Interviewer: The target is a heavy metal transport/detoxification protein from Chlorobium, possibly a single domain of it.

Target sequence: MQKEFVVTGMRCSSCENLVKEALEELYGVEEVRVSHSEGVVAVSYEPSMVSSAAMIAVIEEQGFKVVS

Starting antibody Fv, numbered sequentially along each chain: VH: QVQLLESGGKLVKPGGSLRLSCAASGFDISHKSMIWIRQAPGKGLEWISYIGSSDSDIIYADSLMGRFTISRDNAKNSLYLQMNSLRTEDTAVYYCARAQAVLLSPTISVQPIAHWGQGTLVTVSS VL: DIVMTQSPLSLPVTPGEPASISCRSSQSLLAYEDDNALEWYLQKPGQSPQLLIYLASKRASGVPDRFSGSGSGTDFTLKISRVEAEDAGVYYCMQSLQKPHTFGGGTKVEIK

Designer: All structures and binding effects here are computed estimates that only experiments could confirm.

Interviewer: Should the mutant with heavy-chain Q100T and light-chain Y54L bind worse than the starting design?

Designer: Yes, it is predicted to bind worse. Q100, in CDR-H3, hydrogen-bonds to the backbone of target E24 and L26 and lies against E25, L26 and Y27. Framework Y54 also touches target Y27. The mutant cannot be placed reliably, so I can only infer that shorter side chains leave these contacts unmade. We keep the starting design.

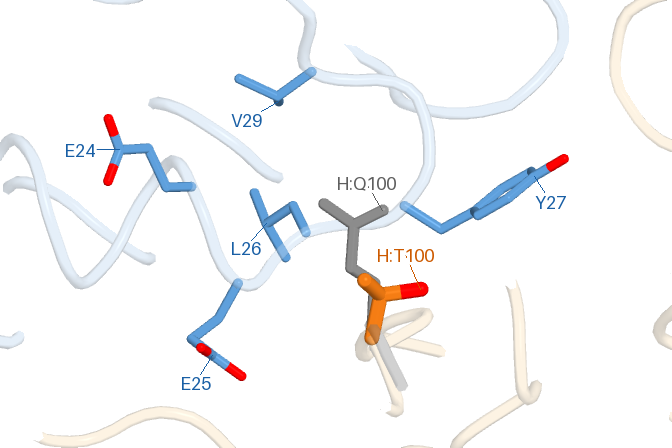
Heavy-chain Q100T near target E24, E25, L26 and Y27, with the old side chain gray, the new one orange and target residues blue. In every panel, a dashed line is a polar contact in that particular model; the text goes by what most predictions agree on, which may be fewer bonds.

Interviewer: How would heavy-chain S30P and S33Y change the interaction?

Designer: They are expected to weaken it. Both sit in CDR-H1, where S30 grazes target E21 and S33 hydrogen-bonds to target E25 through its side chain and backbone. Proline restricts a loop and tyrosine needs much more room than serine, but without a trustworthy model of this complex I cannot blame either one.

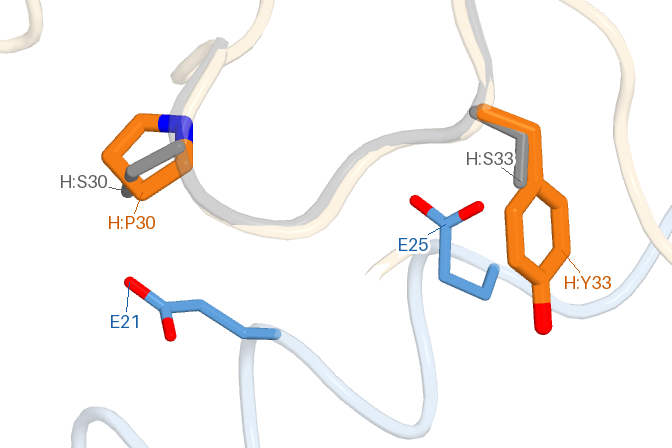
Heavy-chain S30P and S33Y with target E21 and E25.

Interviewer: What happens to predicted affinity with heavy-chain A101K?

Designer: Predicted affinity rises. In CDR-H3, A101 makes backbone-to-backbone hydrogen bonds with target E25 and Y27. Lysine keeps them, rests against E25 and forms a salt bridge with it. Both the added contact surface and the complementary charge probably help. This becomes the working design.

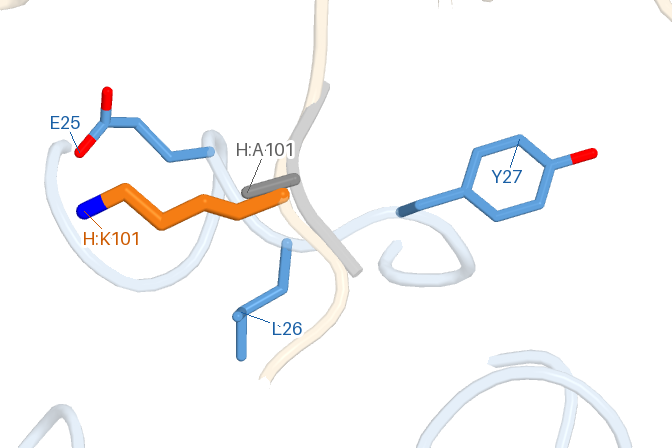
Heavy-chain A101K with target E25, L26 and Y27.

Interviewer: Is the mutant with heavy-chain H31N and K101L worth pursuing?

Designer: No, it is predicted to bind worse. In CDR-H1, asparagine keeps the histidine's contact with target E21 and adds a hydrogen bond. Leucine at 101 retains the backbone bonds and the packing against target E25, but cannot form the salt bridge. That loss may outweigh the new bond, though the two mutations aren't separated here.

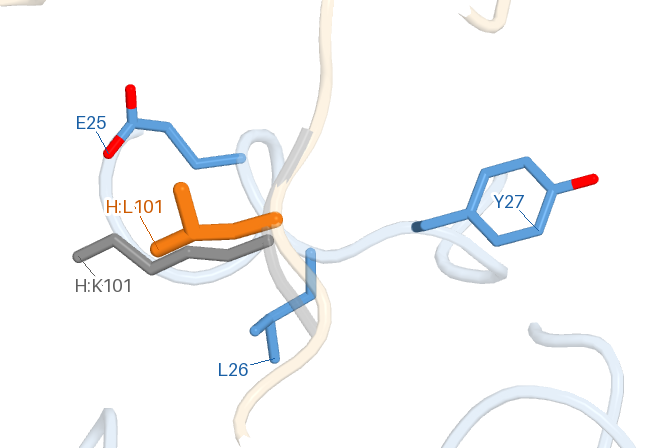
Heavy-chain K101L with target E25, L26 and Y27.

Interviewer: Do heavy-chain S33K and P112V give the target a stronger partner?

Designer: Yes, a much stronger one, by prediction. S33 only brushes target E25 in the working design, whereas lysine forms a salt bridge with it. In CDR-H3, valine sits against target Y27 as proline does. Heavy-chain S53 also gains a hydrogen bond to E25, and K101 now touches target L26. The new charge pair is an appealing explanation, but replacing proline may also let the loop settle differently. We carry both forward.

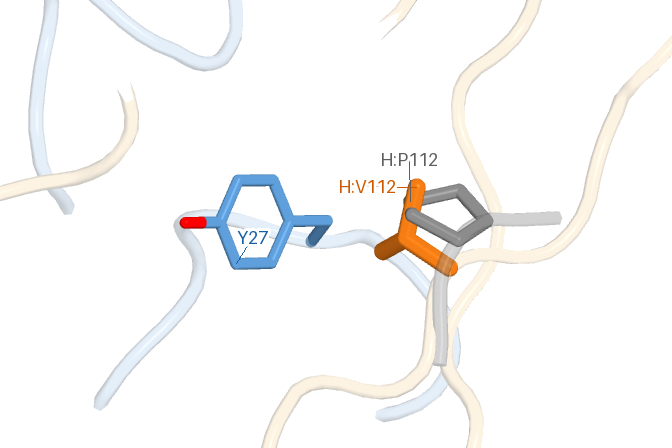
Heavy-chain P112V with target Y27.

Interviewer: Should heavy-chain K101L with light-chain S61K bind worse than the working design?

Designer: No, the prediction is better binding. Leucine keeps the backbone bonds and the contact with target E25, giving up the salt bridge and the contact with L26. In CDR-L2, S61 touches only target M49. Lysine keeps that contact, lies against E46, forms salt bridges with E30 and E46, and gains a backbone hydrogen bond with Y27. Those additions plausibly drive the gain, and with heavy-chain K33 now pairing with E25, a charge at 101 may matter less. Both join the working design.

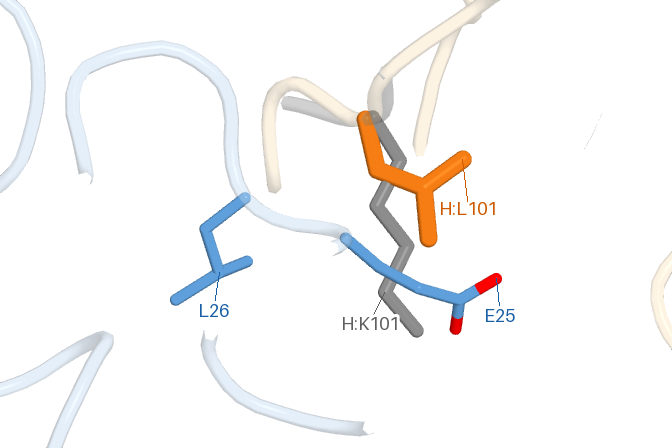
Heavy-chain K101L with target E25 and L26.

Interviewer: What would heavy-chain D28T and R98Y do to the interaction?

Designer: They likely wouldn't change its predicted strength. In CDR-H1, threonine replaces a negative charge near target E21 with a hydrogen bond to it. In CDR-H3, R98 bonds to the backbone of target E24, while tyrosine just skims E24 and E25. Heavy-chain K32 gains contact with E25, and Q100 loses contact with target L26. These shifts may cancel or may all be minor. The working design stays.

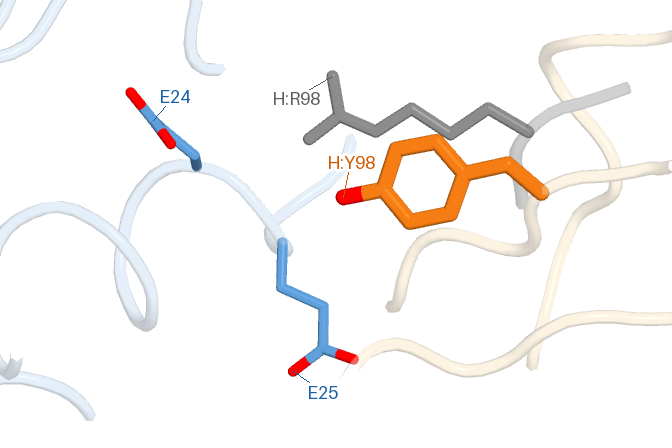
Heavy-chain R98Y with target E24 and E25.

Interviewer: Describe the predicted effect of heavy-chain K32T and R98L.

Designer: Predicted affinity falls sharply. K32, in CDR-H1, forms a salt bridge with target E24, and R98 bonds to that residue's backbone. Neither replacement keeps a stable contact, and two positive charges vanish beside an acidic helix. Since the mutant with R98Y holds level, I suspect K32 matters more, though leucine at 98 could carry its own cost.

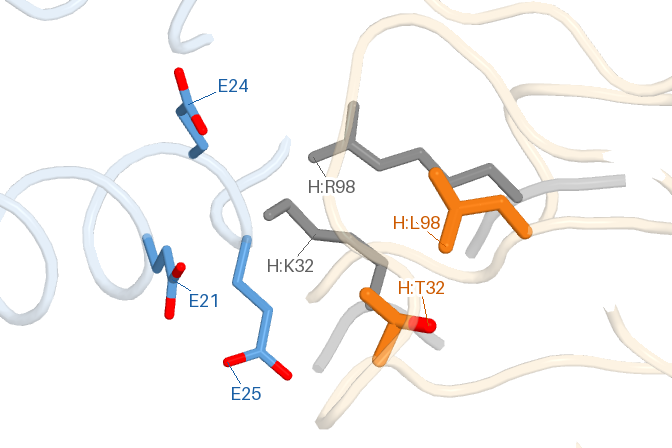
Heavy-chain K32T and R98L with target E21, E24 and E25.

Interviewer: Are heavy-chain S53K and A114I worth keeping for binding?

Designer: Not for binding, which is predicted to be about the same. S53, in CDR-H2, hydrogen-bonds to target E25, but lysine there finds no lasting partner. A positive charge near an acidic patch doesn't guarantee a salt bridge. In CDR-H3, isoleucine touches target Y27 just as alanine does. We take neither.

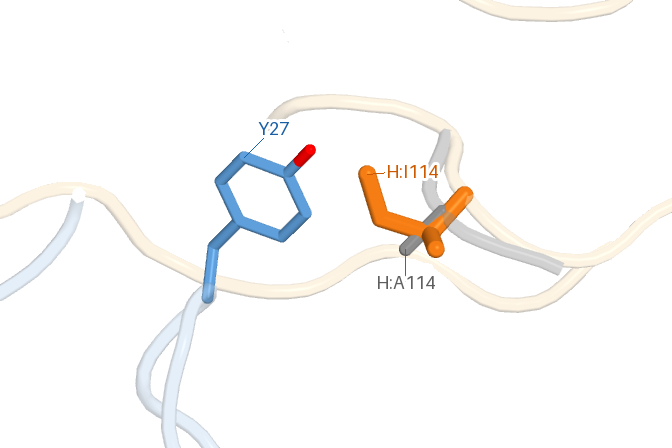
Heavy-chain A114I with target Y27.

Interviewer: Would heavy-chain V102W and light-chain A60Q make a stronger partner?

Designer: No, the prediction is a much weaker one. V102, in CDR-H3, sits against target Y27, and A60, in CDR-L2, lies just within reach of it. Both replacements are larger and may crowd the tyrosine from either side. That is only an inference, because no dependable binding arrangement emerges.

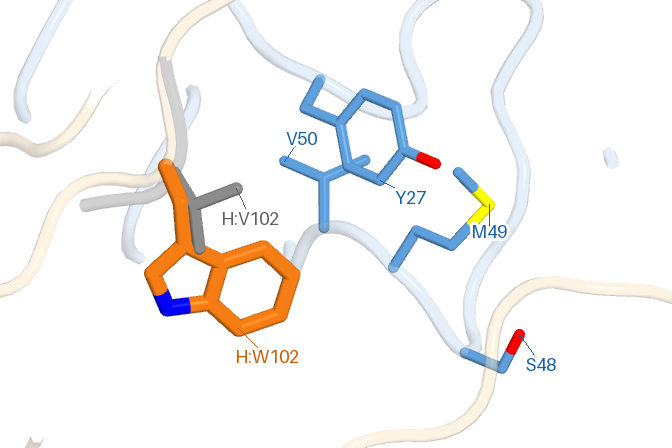
Heavy-chain V102W with target Y27, S48, M49 and V50.

Interviewer: Should heavy-chain A114I alone bind worse than the working design?

Designer: No, it is expected to bind about equally. Both side chains contact target Y27, so there seems to be room for isoleucine but no reward for it. This also suggests that S53K is roughly neutral in the earlier pair. Alanine stays.

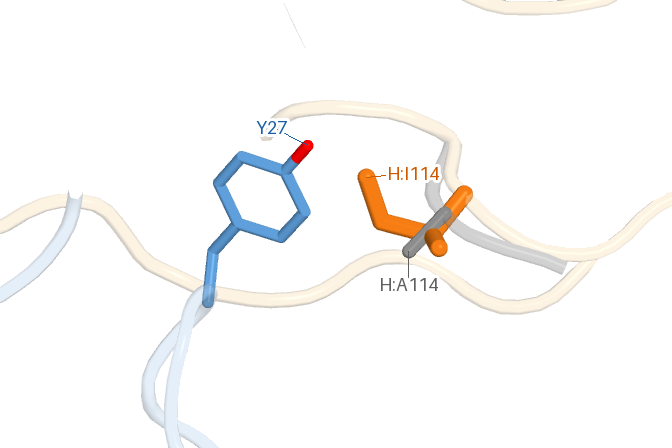
Heavy-chain A114I with target Y27.

Interviewer: And how would heavy-chain D28T alone change the interaction?

Designer: It should leave predicted binding much as it is. The like-charge pairing with target E21 disappears, but this time threonine makes no persistent contact. The repulsion apparently costs little, and the hydrogen bond seen alongside R98Y isn't dependable. We keep D28.

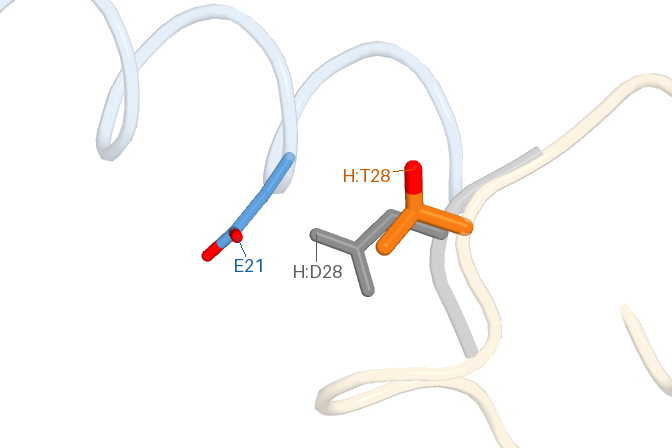
Heavy-chain D28T with target E21.

Interviewer: Where does predicted affinity go with heavy-chain V112H and light-chain Y54I?

Designer: Predicted affinity drops steeply. V112 and Y54 both press against target Y27. One mutation brings in a larger, more polar ring, and the other removes an aromatic ring. Either could spoil the fit around Y27, but the modelled complex is too uncertain to show which.

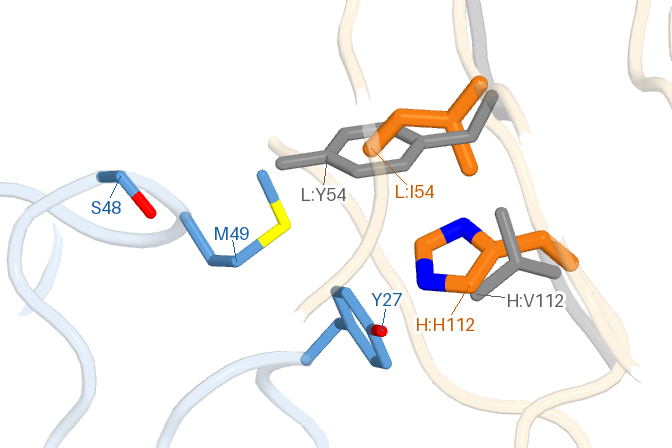
Heavy-chain V112H and light-chain Y54I with target Y27, S48 and M49.

Interviewer: Is heavy-chain A114H with light-chain Y54L worth pursuing?

Designer: No, predicted binding is worse. Both new residues still touch target Y27, and leucine also reaches M49. However, light-chain K61 loses its backbone hydrogen bond with Y27 and its contact with M49. Every mutant lacking Y54 fares worse, which hints that its ring helps organize this corner, although it is never changed alone.

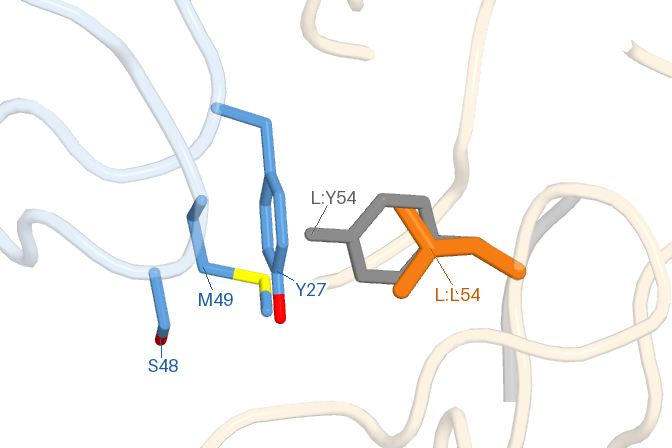
Light-chain Y54L with target Y27, S48 and M49.

Interviewer: Do heavy-chain K33Y and A114L give the target a stronger partner?

Designer: No, a far weaker one in the predictions. Tyrosine at 33 rests against target E25 but cannot replace the salt bridge, while leucine at 114 keeps the contact with target Y27. Since the similar isoleucine is tolerated at 114, losing K33 is the likelier cause, though leucine's different shape could contribute.

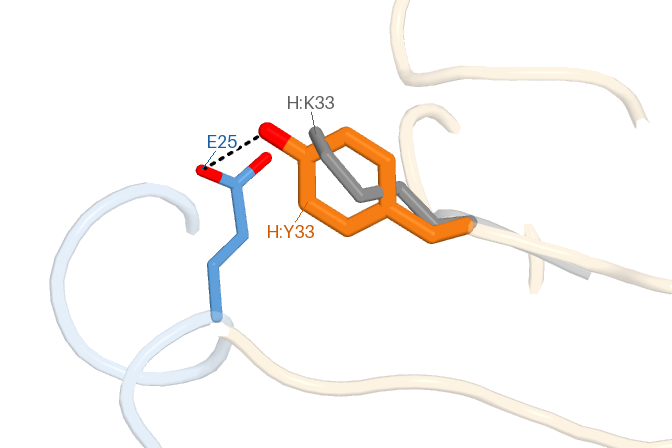
Heavy-chain K33Y with target E25.

Interviewer: Should heavy-chain S53R and L101I bind worse than the working design?

Designer: No, they are predicted to bind better. Arginine trades the serine's hydrogen bond for packing against target E25, with no salt bridge in this model. Isoleucine keeps the backbone bonds and the E25 contact, and also reaches target L26. Heavy-chain H31 gains a hydrogen bond and packing with target E21. A closer fit along the helix may explain the gain, but I can't divide the credit. This is the new working design.

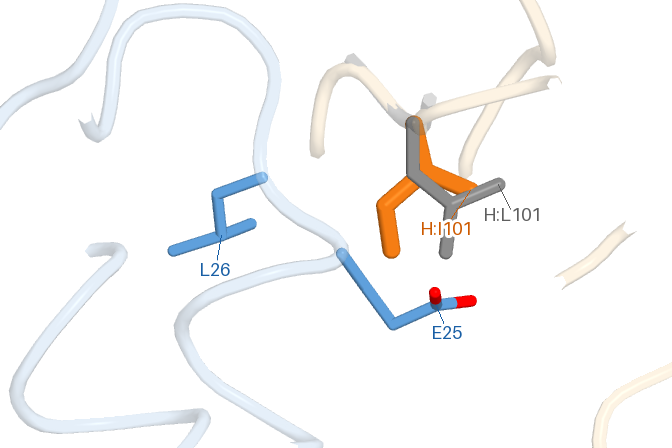
Heavy-chain L101I with target E25 and L26.

Interviewer: How would heavy-chain K32Y change the interaction?

Designer: It is expected to weaken it. Tyrosine still touches target E24, but offers a hydrogen bond in place of the salt bridge. Heavy-chain R98 also loses its bond to the E24 backbone, and Q100 its contact with target L26. R53 switches from packing against target E25 to a salt bridge, apparently without compensating. As a single mutation, this directly supports keeping lysine at 32.

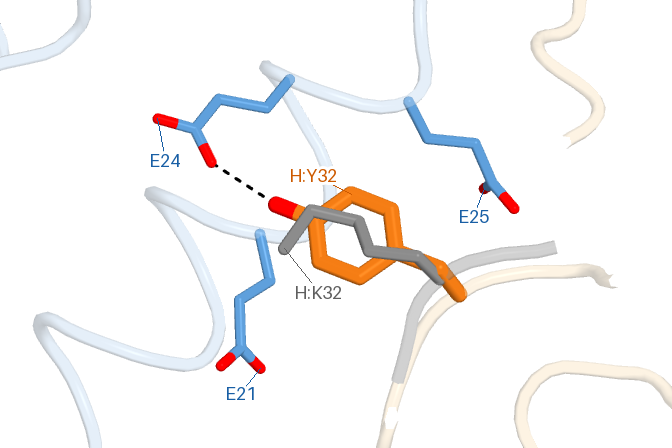
Heavy-chain K32Y with target E21, E24 and E25.

Interviewer: Describe the change in predicted affinity with heavy-chain I101M and V112N.

Designer: Predicted affinity falls a long way. Methionine keeps the backbone bonds and the packing against target E25 and L26, and asparagine still touches target Y27, so the contacts don't explain the drop. A polar amide may suit that ring poorly, or flexible methionine may support the loop less well. We keep I101 and V112.

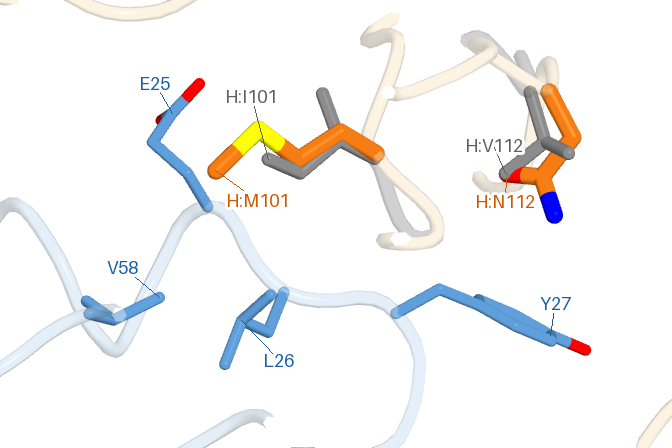
Heavy-chain I101M and V112N with target E25, L26, Y27 and V58.

Interviewer: Which design is best overall?

Designer: The one with heavy-chain S33K, S53R, A101I and P112V, plus light-chain S61K. It is predicted to bind far better than the start, with a confidently modelled interface.

Final sequence: VH: QVQLLESGGKLVKPGGSLRLSCAASGFDISHKKMIWIRQAPGKGLEWISYIGRSDSDIIYADSLMGRFTISRDNAKNSLYLQMNSLRTEDTAVYYCARAQIVLLSPTISVQVIAHWGQGTLVTVSS VL: DIVMTQSPLSLPVTPGEPASISCRSSQSLLAYEDDNALEWYLQKPGQSPQLLIYLASKRAKGVPDRFSGSGSGTDFTLKISRVEAEDAGVYYCMQSLQKPHTFGGGTKVEIK

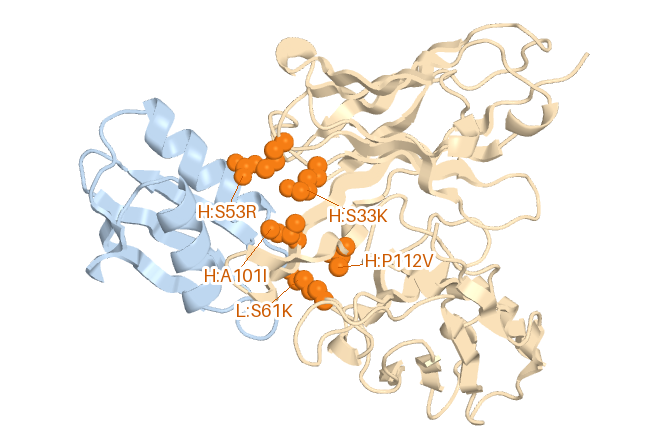
The whole final complex, with the target pale blue, the binder pale orange and side chains that differ from the start as orange spheres.

Interviewer: What does this target want from a binder?

Designer: The predictions favor positive charges that actually reach its glutamates: heavy-chain K32 for target E24, heavy-chain K33 for E25, and light-chain K61 for E30. Heavy-chain H31 adds a hydrogen bond to E21, and R53 packs against E25.

They also favor a close fit around target L26 and Y27. Heavy-chain Q100 hydrogen-bonds to the target backbone through its amide, and position 101 pairs backbone to backbone, with isoleucine in the best design, while L103 covers L26 and A54. Target Y27 is enclosed by compact nonpolar residues, heavy-chain V102, V112 and A114 and light-chain L51, together with the ring of light-chain Y54.

The predictions argue against losing the lysines at heavy-chain 32 and 33. Shortening Q100, replacing light-chain Y54, and putting bulky or polar side chains around target Y27 also look unfavorable, though that evidence comes from paired mutations. Heavy-chain D28T and A114I offer no predicted gain.